Researcher: This site on the bacterial IS605 family transposase orfA combines an exposed strand edge that needs hydrogen bonds, a hydrophobic sheet face and positively charged loops. How does one minibinder meet all three?

The target sequence is MMPVNKEPYQWSRHAVHAVKYNFVWCLKRRAKVLKNEIANRLEQVLFDVADEHDWEIGSLAIRPDHVHLFVQADTRHAPYQVIHRFKEKSAHVLRKEFDQLHRLPSLWTRSYFVSTTGKVSEEIVGRYIEDQS

The 94-residue starting binder is DIEFEIEIEIKIKNGKIEVEIKGKIKGDKIFIKSMKIKITKGNKSYQLTVAKQEGEEPDEDETEEEEDEDQEFLQKQFLEIVKKQIKEILKELQ

In silico complex, binder last:
Amino acid sequence: MMPVNKEPYQWSRHAVHAVKYNFVWCLKRRAKVLKNEIANRLEQVLFDVADEHDWEIGSLAIRPDHVHLFVQADTRHAPYQVIHRFKEKSAHVLRKEFDQLHRLPSLWTRSYFVSTTGKVSEEIVGRYIEDQS
Amino acid sequence: DIEFEIEIEIKIKNGKIEVEIKGKIKGDKIFIKSMKIKITKGNKSYQLTVAKQEGEEPDEDETEEEEDEDQEFLQKQFLEIVKKQIKEILKELQ
């Protein structure tokens, strides 16, 4: 049973081997189908995928024709592997549960945009100085 | 199709913003392949890497025009996110 006041996942320092991705992808033919119960179900599926892989969703925005996902994953997975898990599972579940989605030849387009951020120079310099005695 | 690479440097107080954009021009339209944004202020730096990625093989159910429209749509939505990320980075560096 999911709590009503669910807070976003928090980023932690012990996840030093984690990467943060911002994904955007859209529906095939930019169909505006992610509304009401379909959108609610998509949200559940995306969180389930993240939990299965010990990934943390930082923010999620579902629009009728596209999805924005900010997620913390591990460094062992490249972006294409991460988004594949989300796209594959969600397409399978949603097309199985909602007949109207069979009008599309597939749920999602094959393409997406991804970004990642890094913060590097201050921590490296500090560690180097501390290691020198 | 014409491939391009643009490099932009913007000077800011105690630092700079470096932007590299790679993509192609097809007719009168621009299709971004990748973008790197590095923001340096003092001894701190942040790097934002942006890429358009594709899954496996092209979908035969789509025309080239439909694929181009999908990318134009996606890159418009994504650039709005990039703008927010840059603003947040600049605020953190103040």

Modeller: Every structure and every effect on binding here is computed, not measured. The binder's fourth strand pairs with target Tyr112, Val114, Thr116 and Gly118. Its helix covers target Val24, Cys26 and Phe113, while its acidic connecting loop reaches target Lys28. Each candidate builds on the working design, meaning the best so far.

Researcher: What does F78M do? This helix phenylalanine rests against target Asn22 to Val24 and Phe113 to Ser115.

Modeller: It outperforms the start in silico and is kept. Met78 retains those neighbours except Phe23, and binder Thr49 gains a hydrogen bond to target Thr116. A flexible hydrophobic chain may fit this sheet more easily than a rigid ring.

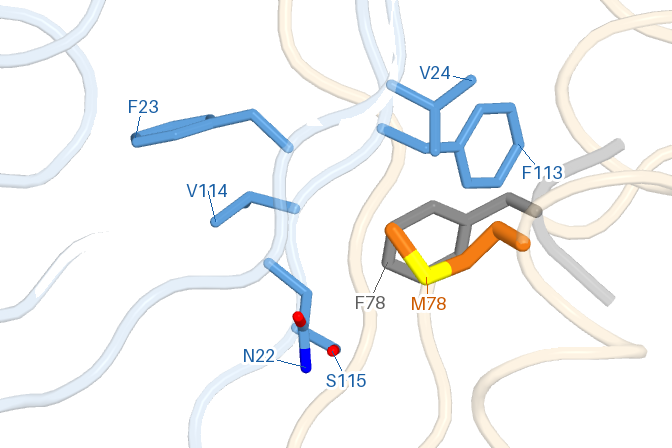
F78M, with the old side chain gray, the new one orange, and target residues including Val24 and Phe113 blue. Dashes in these pictures mark polar contacts in a single prediction; the description keeps to bonds found in a majority of the models.

Researcher: And E54Q, in the strand? The glutamate forms a salt bridge with target Arg110 and touches Ser111.

Modeller: Predicted binding is essentially unchanged, so Glu54 stays. Glutamine hydrogen-bonds to the same arginine, which may compensate for the lost charge pair.

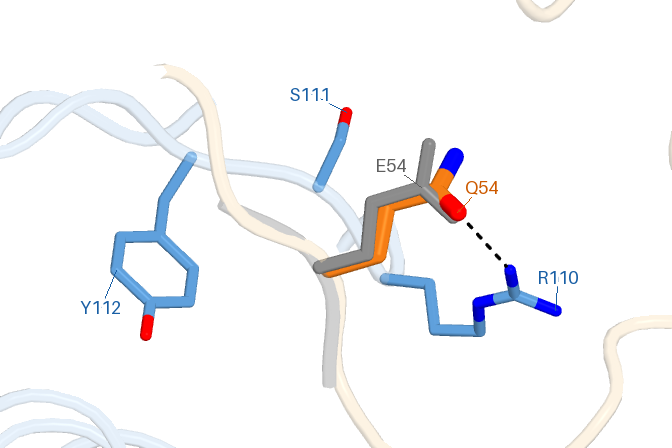
E54Q beside target Arg110, Ser111 and Tyr112.

Researcher: Binder Ala51 pairs through its backbone with target Val114. What about A51L?

Modeller: The candidate is level with the working design in silico and is set aside. Leucine keeps the backbone bond, but its larger side chain finds no steady contact.

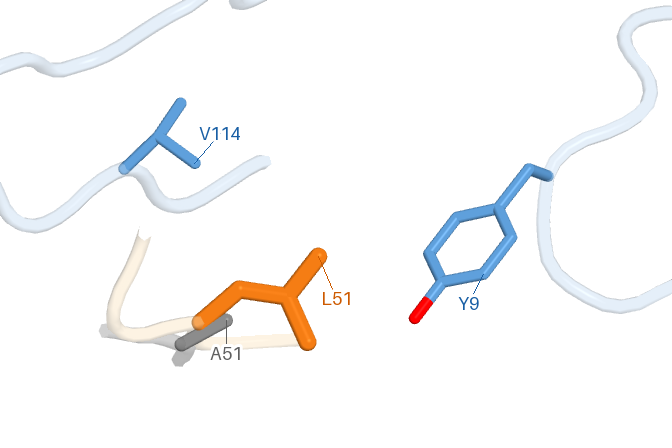
A51L with target Tyr9 and Val114, the old binder overlaid on the new pose.

Researcher: And A51I, a beta-branched residue opposite that same valine?

Modeller: Again there is no clear predicted change, and alanine remains. The backbone bond persists, suggesting that this position contributes mainly through its main chain.

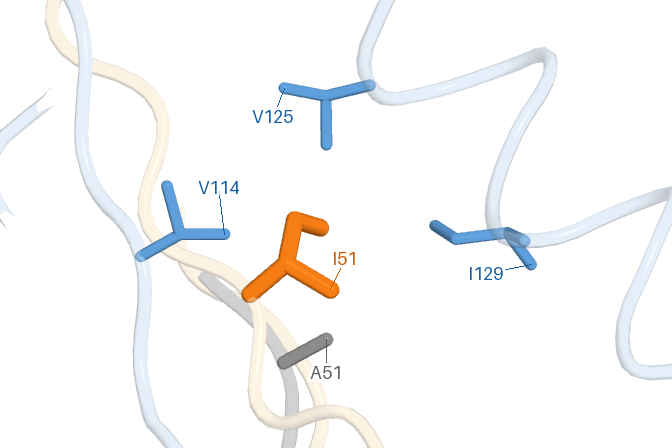
A51I near target Val114, Val125 and Ile129.

Researcher: L48S replaces a strand leucine that only grazes target Ser115, Thr116 and Thr117. What follows?

Modeller: Modelled binding holds steady, and Leu48 stays. Serine hydrogen-bonds to the backbone of target Thr116, while binder Gln85 loses its bond to target Thr117, perhaps an even trade.

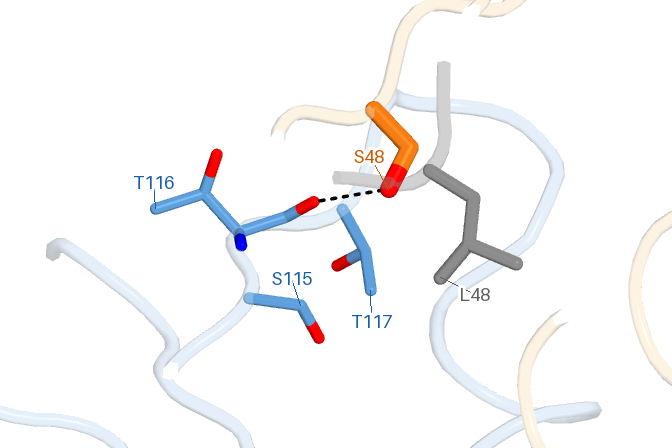
L48S alongside target Ser115, Thr116 and Thr117.

Researcher: What about K52H, where the strand's lysine lies against target Phe113?

Modeller: It is predicted to improve binding and is carried forward. Histidine keeps that contact, while binder Val50 now reaches target Phe113 and binder Leu74 meets target Tyr112. A compact, mostly neutral ring may let its neighbours settle closer.

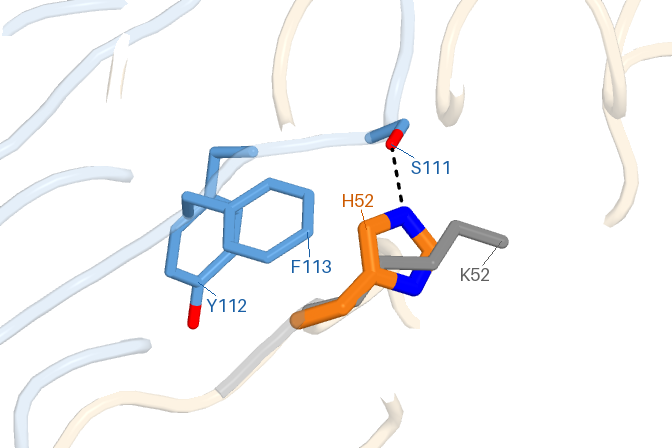
K52H beside target Ser111, Tyr112 and Phe113.

Researcher: D70E lengthens a helix aspartate that is salt-bridged to target Arg30. How does it fare?

Modeller: It makes little computed difference and is not adopted. Glutamate touches target Cys26 and Thr109 and bonds to the backbone of Arg29. The salt bridges to target Arg30 from binder positions 69 and 70 disappear, possibly cancelling those gains.

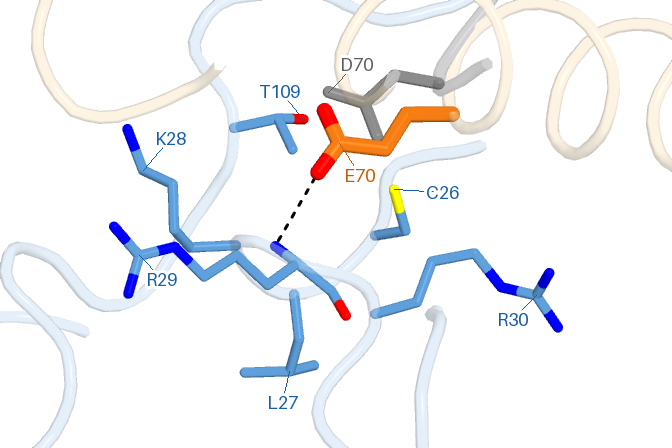
D70E among target Cys26, Arg29, Arg30 and Thr109.

Researcher: K76E reverses a charge on the helix, at a position with no lasting target contact. Does that matter?

Modeller: Predicted binding hardly moves, so Lys76 remains. Glutamate finds no partner either, and is presumably too far from the target's basic residues to help.

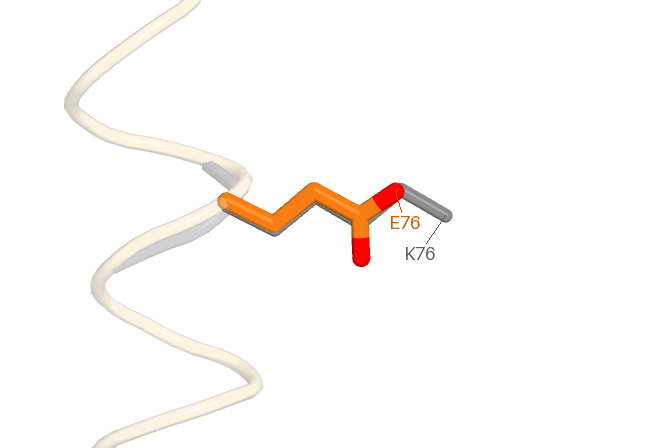
K76E, with no target residue near enough to show.

Researcher: What about E62D, E66R and E69K together? In the binder, loop residue Glu62 touches target Lys28, helix residue Glu66 brushes target Arg29 and Arg30, and Glu69 forms a salt bridge with that Arg30.

Modeller: This candidate outperforms the working design in silico, and all three are kept. Asp62 forms a salt bridge with target Lys28 and touches Arg110, while binder Asp61 gains a bridge to target Arg29. Yet Arg66 puts a like charge near that arginine, and Lys69 has no stable partner. Better charge pairing in the loop may outweigh those costs, but no substitution can be credited alone.

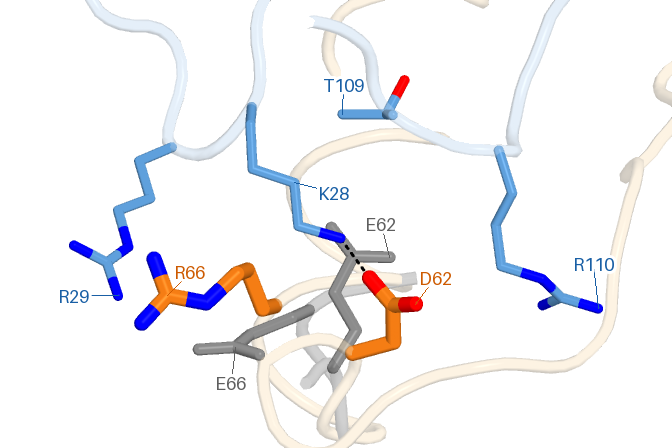
E62D and E66R near target Lys28, Arg29 and Arg110.

Researcher: Consider E67Y, F73N and Q75W, all in the helix. Glu67 pairs with target Arg110, Phe73 nestles against target Cys26, Arg30 and His66, and Gln75 touches target Phe113.

Modeller: They are predicted to impair binding severely and are dropped. Tyr67 only skims the target, Asn73 keeps just the Arg30 contact, and Trp75 still meets Phe113. Losing both a salt bridge and aromatic packing could explain it, though their shares cannot be separated.

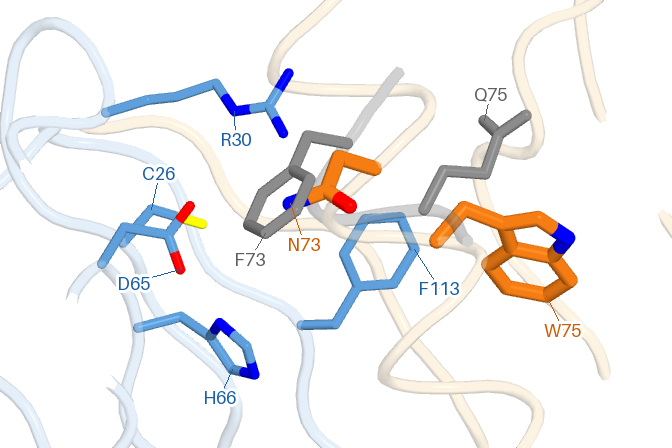
F73N and Q75W with target Cys26, Arg30, His66 and Phe113.

Researcher: And P58D, F73L and Q75E? The loop's Pro58 leans on target Arg110, and the two helix residues have the contacts just described.

Modeller: The combination underperforms in silico and is discarded. Asp58 scarcely reaches target Arg110, Leu73 loses target Cys26, and Glu75 stays against target Phe113. Leucine may fill less of the surface than phenylalanine, and removing proline may loosen the loop, but neither effect is isolated.

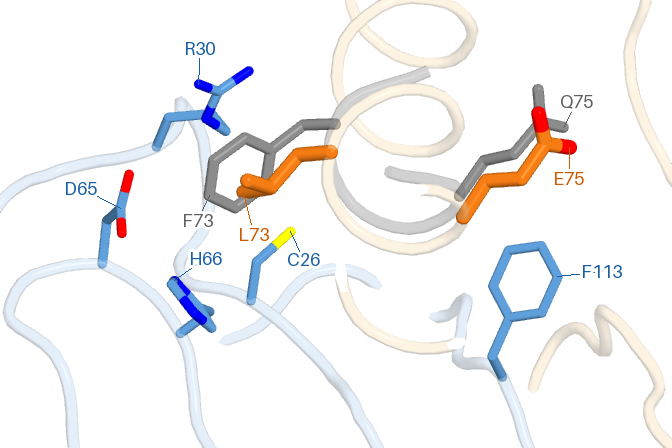
F73L and Q75E with target Cys26, Arg30, His66 and Phe113.

Researcher: Y46I changes a strand tyrosine lying against target Lys119. What happens?

Modeller: Predicted binding improves, and Ile46 joins the working design. It touches the same lysine, so the contacts do not explain the gain. Isoleucine's preference for strands is one possibility.

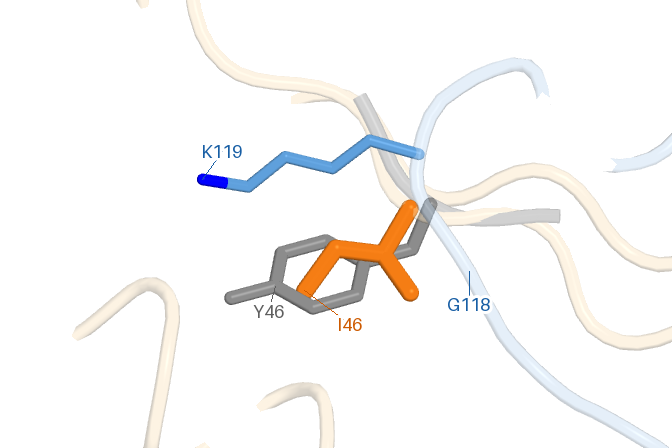
Y46I beside target Gly118 and Lys119.

Researcher: How about Q77R, where the helix glutamine meets target Val24 and His66?

Modeller: The two are comparable in silico, so Gln77 stays. Arginine keeps target His66 and trades Val24 for His68, apparently without net benefit.

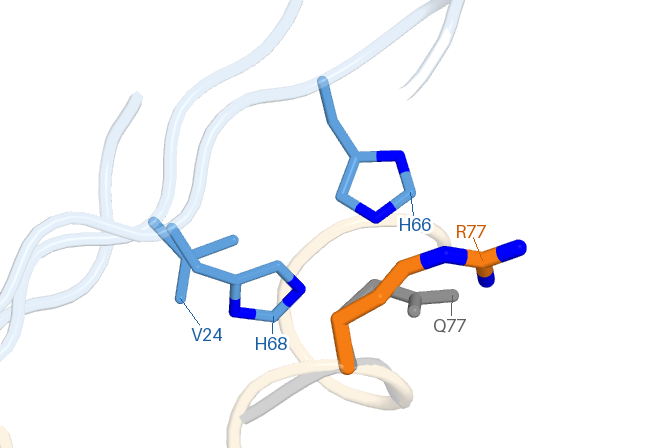
Q77R near target Val24, His66 and His68.

Researcher: What does A51L do in the present working design, where alanine still pairs with target Val114?

Modeller: It leaves predicted binding about the same and is not kept. Once more, leucine makes only the backbone bond.

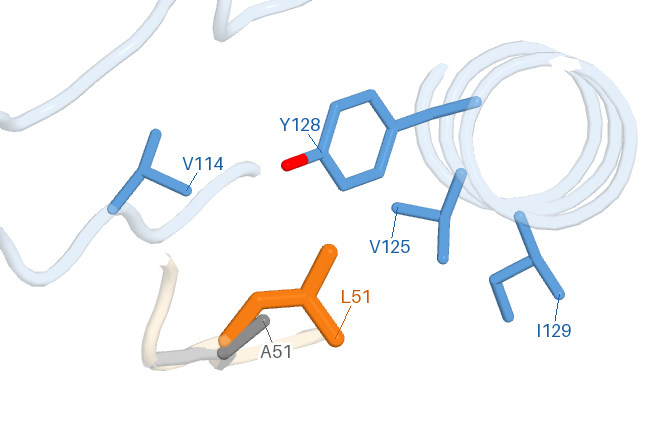
A51L near target Val114, Val125, Tyr128 and Ile129.

Researcher: What of E57K, P58W and Q75L? Binder Glu57 grazes target Arg110, Pro58 rests on it, and Gln75 contacts target Phe113.

Modeller: This candidate underperforms by a wide margin in silico and is rejected. Lys57 and Leu75 make no steady contact, and Trp58 hardly reaches the arginine. The binder shifts, its Gln47 pairing with target Thr116 instead of Gly118, while its Thr49 and Ala51 lose their backbone partners. The replaced residues may together help hold the strand in register.

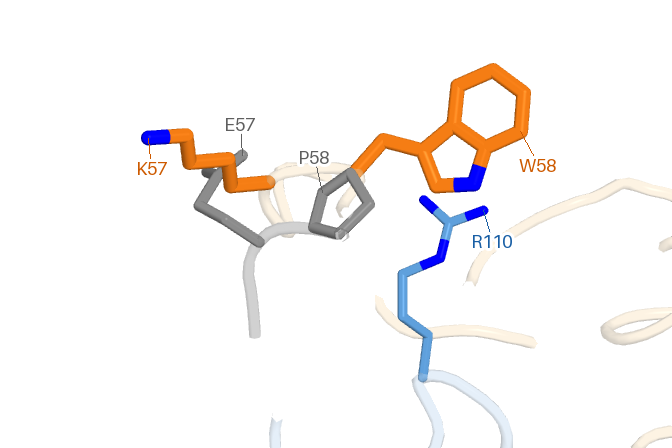
P58W and E57K near target Arg110, the old binder overlaid on the new pose.

Researcher: And H52F? The histidine now hydrogen-bonds to target Ser111 as well as touching Phe113.

Modeller: No real change in binding is predicted, and His52 is retained. Phenylalanine touches both target residues without the hydrogen bond. Taken with the lysine comparison, that suggests a ring matters more here than the bond does.

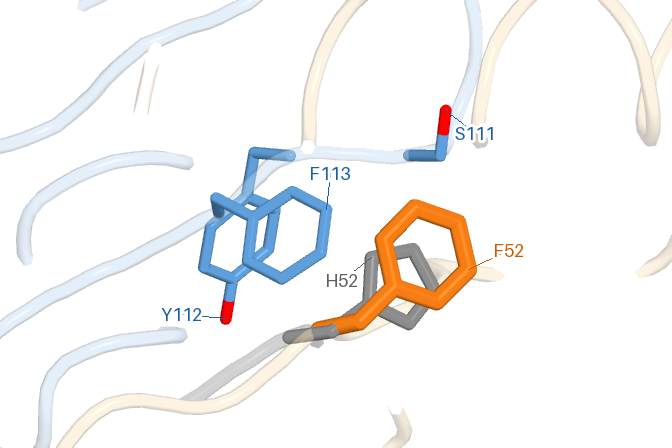
H52F beside target Ser111, Tyr112 and Phe113.

Researcher: Which design is best overall?

Modeller: The one carrying Y46I, K52H, E62D, E66R, E69K and F78M. It far outperforms the start in silico, and its interface is predicted with confidence.

Its sequence is DIEFEIEIEIKIKNGKIEVEIKGKIKGDKIFIKSMKIKITKGNKSIQLTVAHQEGEEPDEDDTEEREDKDQEFLQKQMLEIVKKQIKEILKELQ

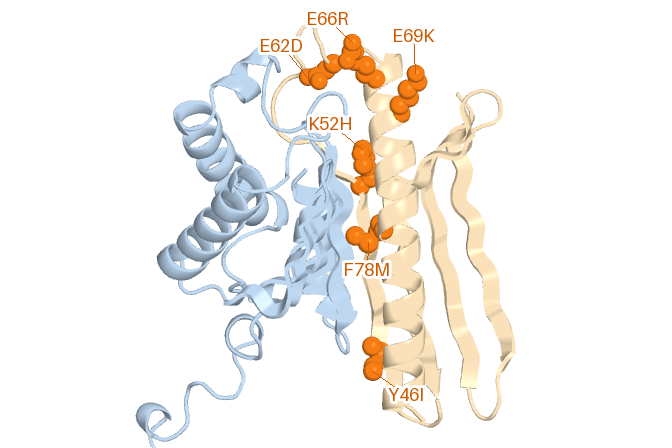
The final complex, with the target pale blue, the binder pale orange and side chains that differ from the start as orange spheres.

Researcher: So what does this target want from a binder?

Modeller: The predictions favor a strand paired with the target's edge through the backbones of binder residues 47, 49, 51 and 53. Along it they prefer isoleucine to tyrosine at 46, and a ring at 52 beside target Phe113. On the binder helix they favor hydrophobic cover for the sheet, from Phe73, Leu74, Ile81 and a flexible Met78. Around the target's Lys28, Arg29 and Arg110, the favored design places acidic Asp59, Asp61, Asp62 and Glu67, along with Pro58.

Extra bulk at binder position 51 and a charge reversal at 76 bring no predicted gain. The changes to avoid are combinations that shrink Phe73 or remove Pro58. Each of those also replaces Gln75, so the warning applies to the group rather than to any single residue.